The target is SdhE, a bacterial FAD assembly factor that helps attach the flavin cofactor to succinate dehydrogenase. The site is a patch of helices and adjoining loops, approached here by an antibody Fv.

The target sequence: MTTEAELNRLKWQCRRGMLELDLFLQNFLEGSYNKLPQKDQGLFAELLSNTDQDLYAWLTGQEEPSNEAFKRMVKLIRQQPKTIF

The starting antibody: VH: DVQLQESGPSLVKPSQTLSLTCSVTGDSVSKQIWSWIRKFPGNRLEYMGFVLQNGIIHYNPSLKSRISITRDTSKNQYYLDLNSVTTEDTATYYCANSSGSYWGQGTLVTVSA VL: DIVLTQSPATLSVTPGNSVSLSCRASQSVRNYLHWYQQKSHESPRLLIKYASTLLSGIPSRFSGSGSGTDFTLSINSVETEDFGMYFCQQMSGSGLTFGGGTKLEIK

This is the structural model for those sequences.
Amino acid sequence: MTTEAELNRLKWQCRRGMLELDLFLQNFLEGSYNKLPQKDQGLFAELLSNTDQDLYAWLTGQEEPSNEAFKRMVKLIRQQPKTIF
Amino acid sequence: DVQLQESGPSLVKPSQTLSLTCSVTGDSVSKQIWSWIRKFPGNRLEYMGFVLQNGIIHYNPSLKSRISITRDTSKNQYYLDLNSVTTEDTATYYCANSSGSYWGQGTLVTVSA
Amino acid sequence: DIVLTQSPATLSVTPGNSVSLSCRASQSVRNYLHWYQQKSHESPRLLIKYASTLLSGIPSRFSGSGSGTDFTLSINSVETEDFGMYFCQQMSGSGLTFGGGTKLEIK
């Protein structure tokens, strides 16, 4: 369960100050995060502890994470648009 | 070995729409962030816009009333449309990925009556 | 828009000497600042990302430094293939802009 305080913290953590990264992360948080299983919500939060440079390289497709869970999460973020519902 | 190739007209009349195609080989157009950049006479570079893998688009605010970027995954291409051009839009147009590691060779488009 | 001011506009150098190129941002871009080289009739080539990270395959005589608003590209012992245009680019959350460029030419 994600409280409003937890969601606000995640919103802050998704503001990296890099345009493409902010668009990916904020769109995913707003449109997809709440629909994830709780395990995957935790994985997204853990992903945000990585550096901006790593996240950018992964989300742009320049590199892949060595961690298989992060690899799956990054792929999900790259492919999940904001939900229309 | 990703390669990008711009194609389209080299001459466009004022008030018309400038339309360019970027053909991508060596990777899927859905797997990177793709952008358009132009270089004016006098060596000034301008970012025009980009499309994320998930389809979210960002446009340079100075162009947002006139610009459209789209892509076609079945043709492995993405496109630039710039409406209502003037002679000020004369430039070399590049397609590129946003990380800057892949660039097309550029295509000069002249806007002239 | 964040304005990137590059100086000098033209820099003449004898091969073997070292140079520094300046890029100054009108407001902080943290380290989201990249350097490109563009030779005549070529597409831009990324040299340095995030102010100081040298791309694989770029000669070690190139280096970058700075953060916030002041950034420097340094070339130790310039070689003849280094002549051309150099651009800084920022990619902060307010938009993407390029500097006006520095032309590096033979003295």

The site centers on target Arg16 to Asn27, Asp52 to Gln62 and Ile77 to Lys82. Numbering is sequential along each chain; antibody residues are marked heavy-chain or light-chain, and unmarked residues are the target's. Every structure here is predicted, and every effect comes from comparing computed interface scores rather than from measurement.

What happens with heavy-chain F50K and light-chain Y50T together? The phenylalanine rests against Leu19, Glu20 and Leu23, the tyrosine against Met18 and Gln53. The predicted effect is negative. Lysine forms a salt bridge with Glu20 but leaves both leucines, and threonine only grazes Gln53, so lost hydrophobic packing probably outweighs the charge pair.

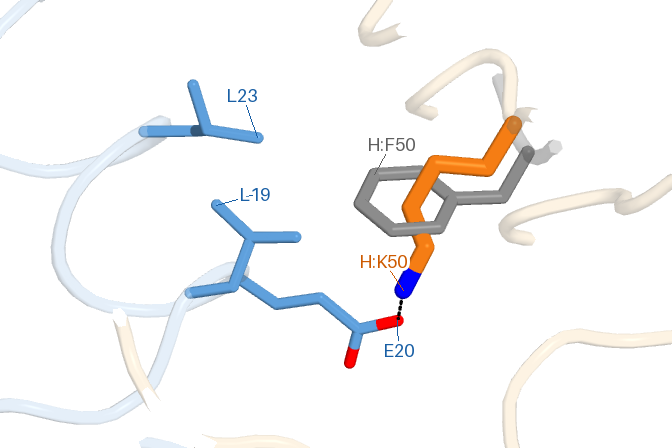
Heavy-chain F50K, old side chain gray and new orange, with target Leu19, Glu20 and Leu23 in blue. Here and below, any dashes link polar atoms that lie close in one sampled model; some don't hold up in repeat predictions, and the text doesn't count them.

How about light-chain G93T, where glycine makes a backbone hydrogen bond with Gly17? It scores about level with the start and is not kept. Threonine adds hydrogen bonds to Gly17 and Asp22, perhaps offset by the cost of accommodating its branched side chain.

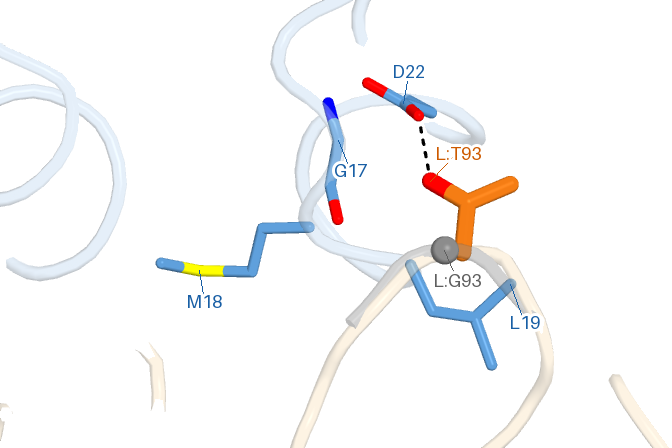
Light-chain G93T beside target Gly17 and Asp22.

What follows from heavy-chain L52P and S99D? The leucine lies against Glu20, Leu23 and Phe24, the serine against Tyr56. This step scores far below the start, and no reliable pose emerges. Proline may distort its loop, or aspartate may resist burial beside an aromatic ring.

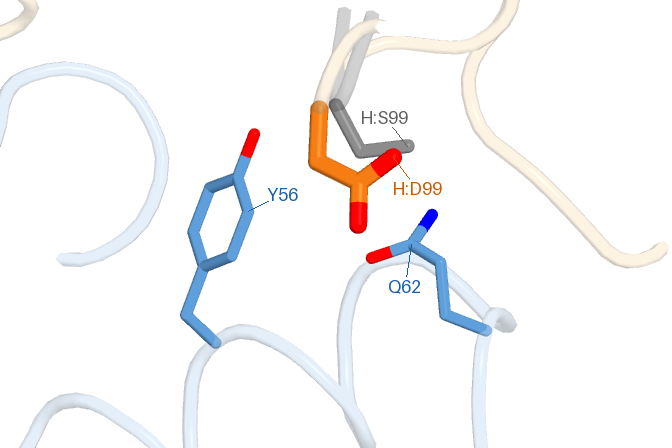
Heavy-chain S99D with target Tyr56 and Gln62.

And light-chain R30F with Y50S? The arginine hydrogen-bonds to the Arg16 backbone, while the tyrosine covers Met18 and Gln53. The pair scores below the start. Phenylalanine meets Gly17, but serine finds no lasting partner and light-chain Met91 loses Met18. Uncovering that methionine plausibly contributes.

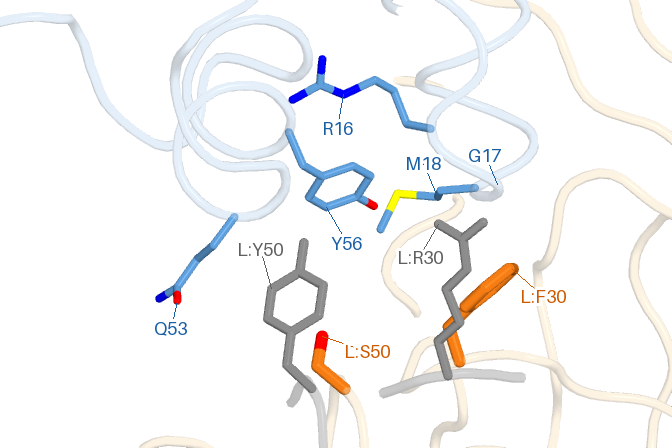
Light-chain R30F and Y50S with target Arg16, Gly17, Met18 and Gln53.

What do heavy-chain K31R and L52D do? The lysine skims Thr60 and Gly61; the leucine touches Glu20, Leu23 and Phe24. Their predicted effect is strongly negative. The pose is too uncertain to read, but aspartate would likely be unwelcome between a glutamate and two hydrophobic side chains.

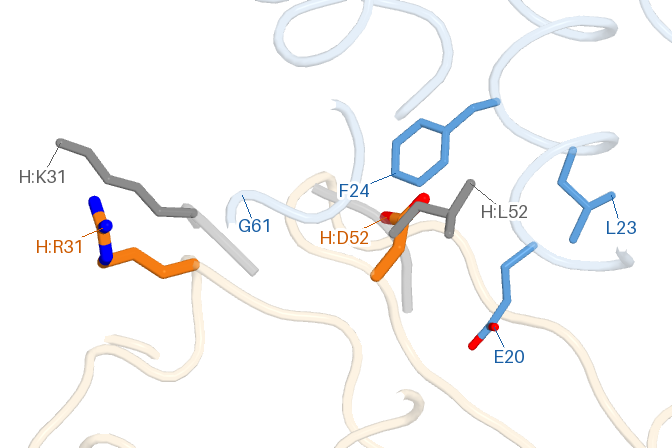
Heavy-chain L52D and K31R with target Glu20, Leu23, Phe24 and Gly61.

How does light-chain Y32E fare? The tyrosine packs against Gly17, Met18 and Asp52, hydrogen-bonding to Asp52 and the Arg16 backbone. The variant scores below the start. Glutamate keeps only the Met18 packing and sits near Asp52, where the like charges probably repel.

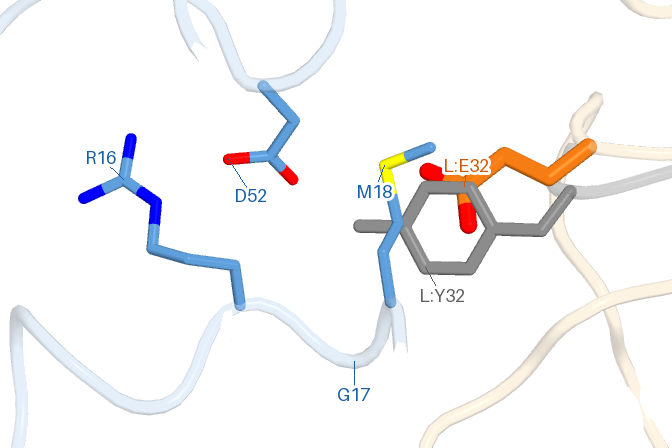
Light-chain Y32E near target Met18 and Asp52.

What if that same tyrosine becomes small and neutral, with light-chain Y32S? Again the predicted effect is negative. Serine scarcely reaches Gly17 and Met18, and light-chain Met91 and Leu96 lose packing too. The ring itself therefore seems to matter, apart from charge.

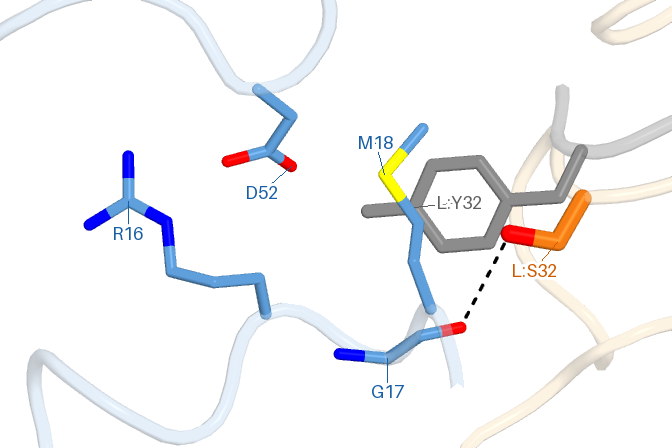
Light-chain Y32S near target Gly17 and Met18.

Then what of light-chain Y32F with S92T? The first removes the hydroxyl from the tyrosine bonded to Arg16 and Asp52; the second replaces a serine brushing Gly17, Met18 and Leu19. The predicted effect is positive, and both are carried forward. Phenylalanine retains the packing against Gly17, Met18 and Asp52, while heavy-chain Asn54 and Ser98 gain hydrogen bonds to Gln80 and Glu20, respectively. The hydroxyl appears dispensable, though neither substitution can be credited alone.

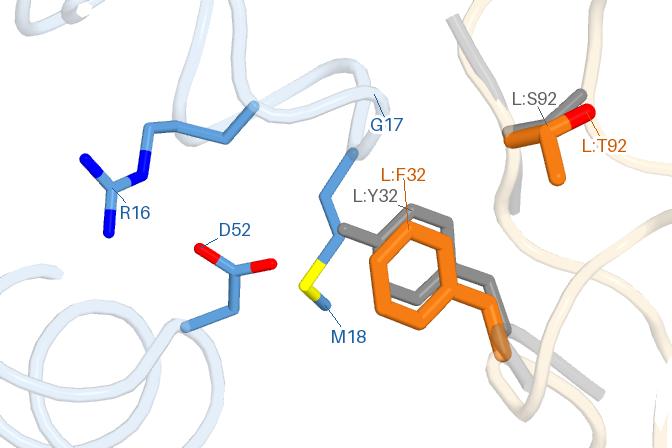
Light-chain Y32F and S92T with target Arg16, Gly17, Met18 and Asp52.

Where do heavy-chain F50Q and S99K lead? The phenylalanine covers Leu19, Glu20 and Leu23, and the serine now touches Tyr56 and Gln62. The result scores far below the best design so far, with no dependable pose. Lost hydrophobic contact or crowding by lysine could be responsible.

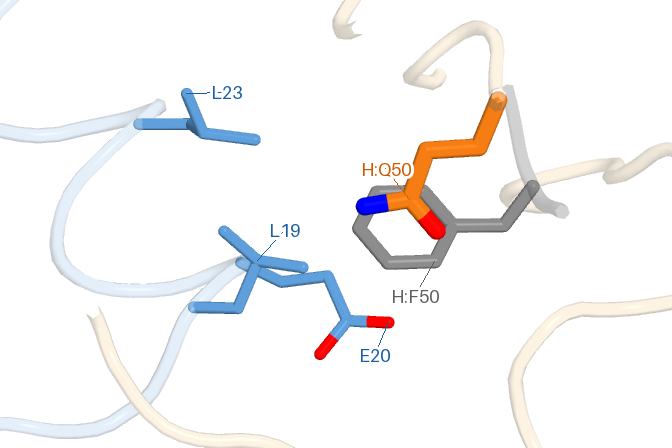
Heavy-chain F50Q with target Leu19, Glu20 and Leu23.

What about a larger ring against those three residues, heavy-chain F50W? The predicted effect is strongly negative. Tryptophan keeps the same partners, but heavy-chain Leu52 loses Leu23 and heavy-chain Ser98 swaps its hydrogen bond from Glu20 to Tyr56. The extra bulk may displace its neighbors.

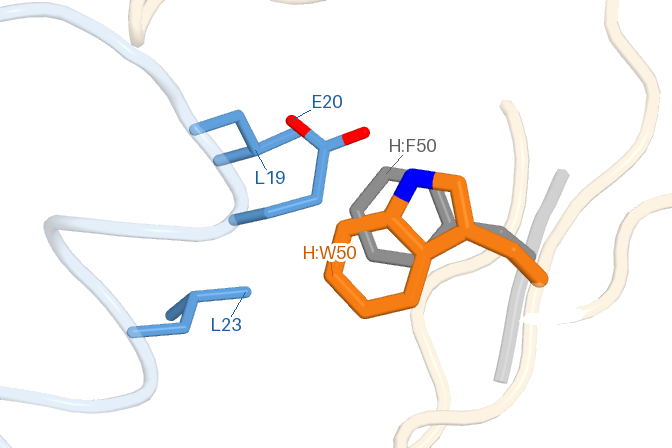
Heavy-chain F50W with target Leu19, Glu20 and Leu23.

What comes of redistributing bulk through heavy-chain I33A and L52F? Both original residues touch Glu20 and Phe24, the isoleucine also Thr60 and the leucine Leu23. This scores far below the best design so far. Phenylalanine preserves the leucine's contacts, whereas alanine hardly reaches even Thr60, suggesting a costly gap.

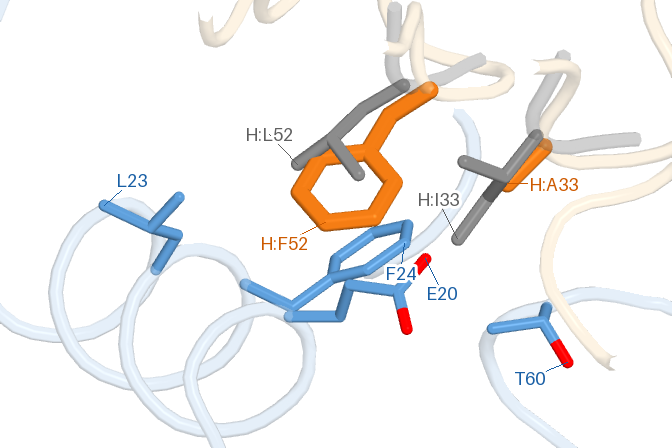
Heavy-chain L52F and I33A with target Glu20, Leu23, Phe24 and Thr60.

What does light-chain L96H change, given that the leucine now only grazes Glu20? It scores above the best design so far and is kept. Histidine packs against Leu19 and hydrogen-bonds to Glu20, while heavy-chain Ser98 gains a bond to Tyr56. A polar ring seems well suited to a carboxylate beside a hydrophobic residue.

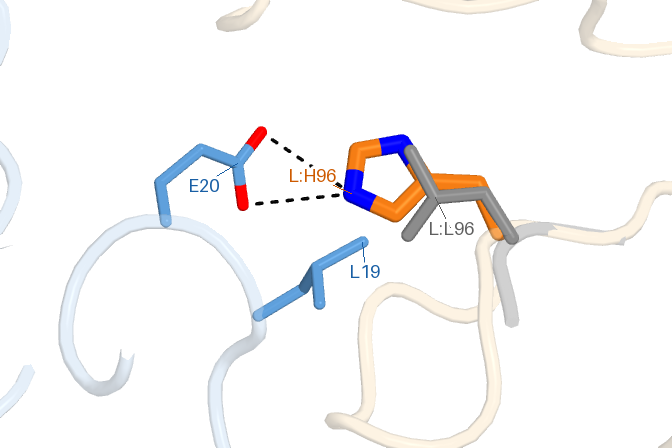
Light-chain L96H beside target Leu19 and Glu20.

How do heavy-chain Q53F and light-chain T92G compare? The glutamine hydrogen-bonds to the Leu59 and Thr60 backbones; the threonine brushes Gly17 and Leu19. Together their predicted effect is negative. Phenylalanine packs against Phe24, Thr60 and Arg78, and glycine stays peripheral. The new packing may not repay the hydrogen bonds lost here and at heavy-chain Ser98 and Ser99.

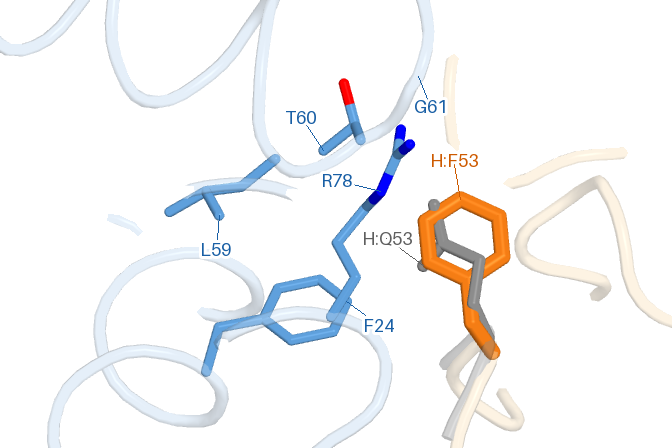
Heavy-chain Q53F with target Phe24, Leu59, Thr60 and Arg78.

And heavy-chain F50L with light-chain F32W? The first ring contacts Leu19, Glu20 and Leu23, the second Gly17, Met18 and Asp52. The predicted effect is roughly neutral, and neither is kept. Leucine retains only Glu20, while tryptophan spans Met18, Leu21, Asp52 and Tyr56, so a loss and a gain may cancel.

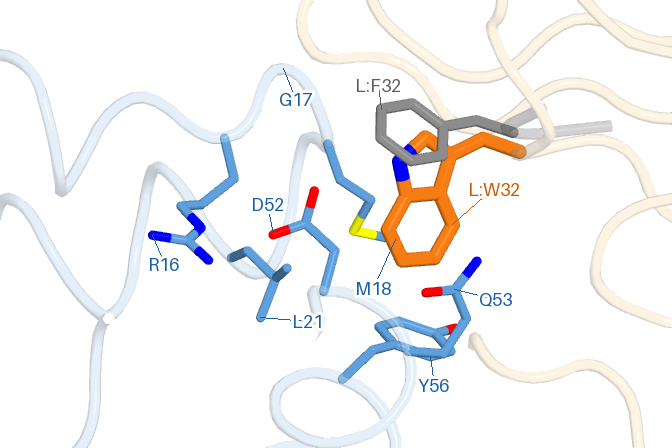
Light-chain F32W with target Met18, Leu21, Asp52 and Tyr56.

What results from heavy-chain N54T and light-chain M91F? The asparagine hydrogen-bonds to the Gln80 backbone; the methionine touches Tyr56 and shares a backbone bond with Leu19. They score below the best design so far. Threonine trades its bond for packing against Phe24 and Arg78, and phenylalanine keeps Leu19 but exchanges Tyr56 for Met18. Either trade could be the cost.

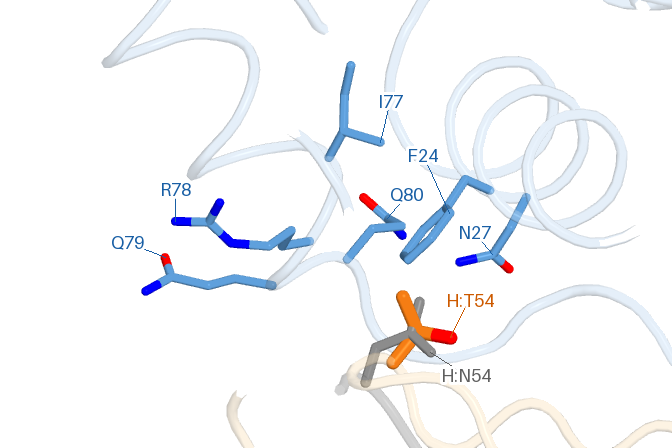
Heavy-chain N54T with target Phe24, Arg78 and Gln80.

What about heavy-chain N54V and I56D, replacing that Gln80-bonded asparagine and an isoleucine against Asn27 and Lys82? The predicted effect is negative. Both new residues merely skim the target's C-terminal stretch, and heavy-chain Ile33 and Leu52 lose Glu20. Loosening this edge may unsettle the center.

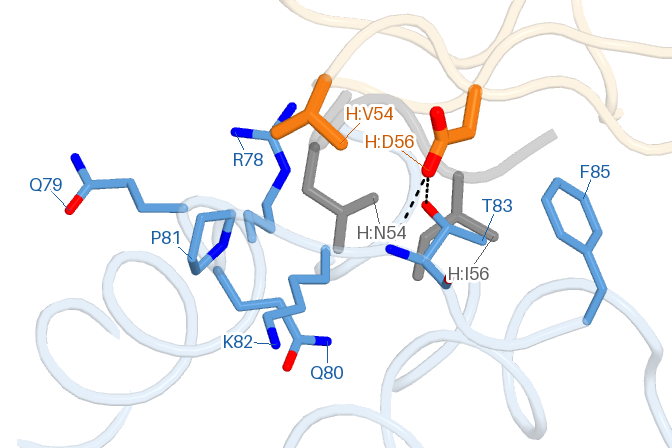
Heavy-chain N54V and I56D with target Gln80, Pro81, Lys82 and Thr83.

How much do heavy-chain I56L and light-chain T92S matter? The isoleucine meets Asn27 and Lys82, and the threonine lightly touches Gly17 and Leu19. This step scores below the best design so far. Leucine keeps both partners and serine remains marginal. Heavy-chain Ser98 loses a bond to Tyr56, but the contacts offer no clear explanation.

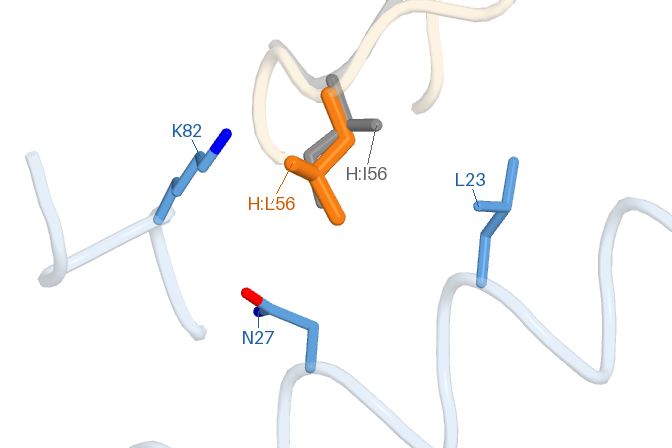
Heavy-chain I56L with target Asn27 and Lys82.

What happens with heavy-chain Q32R and light-chain G93S? The glutamine grazes Thr60, and the glycine has its backbone bond with Gly17. The predicted effect is positive, and both are kept. Serine adds hydrogen bonds to Asp22 and the Gly17 and Met18 backbones, while arginine only brushes Thr60, Gly61 and Gln62. Serine may fit this loop well, but threonine made similar bonds without benefit, so arginine or the intervening substitutions may contribute.

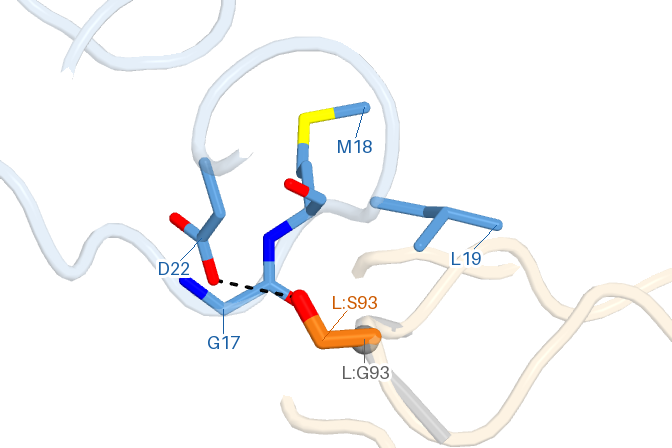
Light-chain G93S with target Gly17, Met18 and Asp22.

The best design overall carries heavy-chain Q32R and light-chain Y32F, S92T, G93S and L96H. It scores far above the start, with a confidently predicted interface.

Its sequence: VH: DVQLQESGPSLVKPSQTLSLTCSVTGDSVSKRIWSWIRKFPGNRLEYMGFVLQNGIIHYNPSLKSRISITRDTSKNQYYLDLNSVTTEDTATYYCANSSGSYWGQGTLVTVSA VL: DIVLTQSPATLSVTPGNSVSLSCRASQSVRNFLHWYQQKSHESPRLLIKYASTLLSGIPSRFSGSGSGTDFTLSINSVETEDFGMYFCQQMTSSGHTFGGGTKLEIK

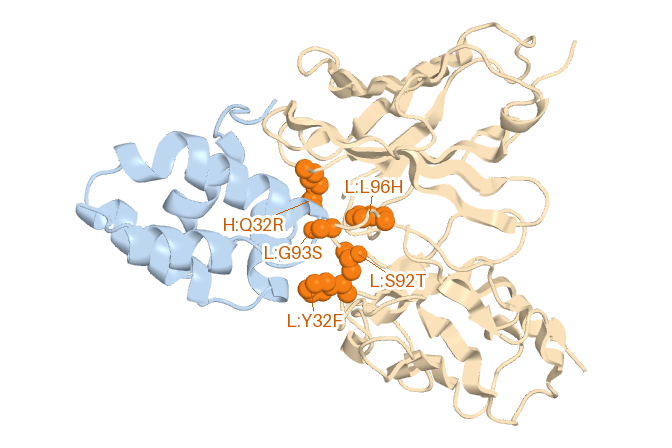
The final complex, target pale blue and antibody pale orange, with side chains that differ from the start as orange spheres.

So what does SdhE want from a binder? The predictions favor a closely fitted hydrophobic center, with heavy-chain Ile33, Phe50 and Leu52 over Leu19, Glu20, Leu23 and Phe24, plus an aromatic ring at light-chain position 32 and light-chain Tyr50 against Met18. They favor hydrogen-bond partners for Glu20, most clearly light-chain His96. Around the edge, they favor designs with polar side chains reaching the target's backbone, as heavy-chain Gln53 and Asn54 and light-chain Ser93 do.

They disfavor tryptophan at heavy-chain position 50 and losing the ring at light-chain position 32. On the less certain evidence of paired substitutions, they also disfavor putting charge, polarity, proline or a gap into the hydrophobic center, and trading the edge's hydrogen bonds for packing alone.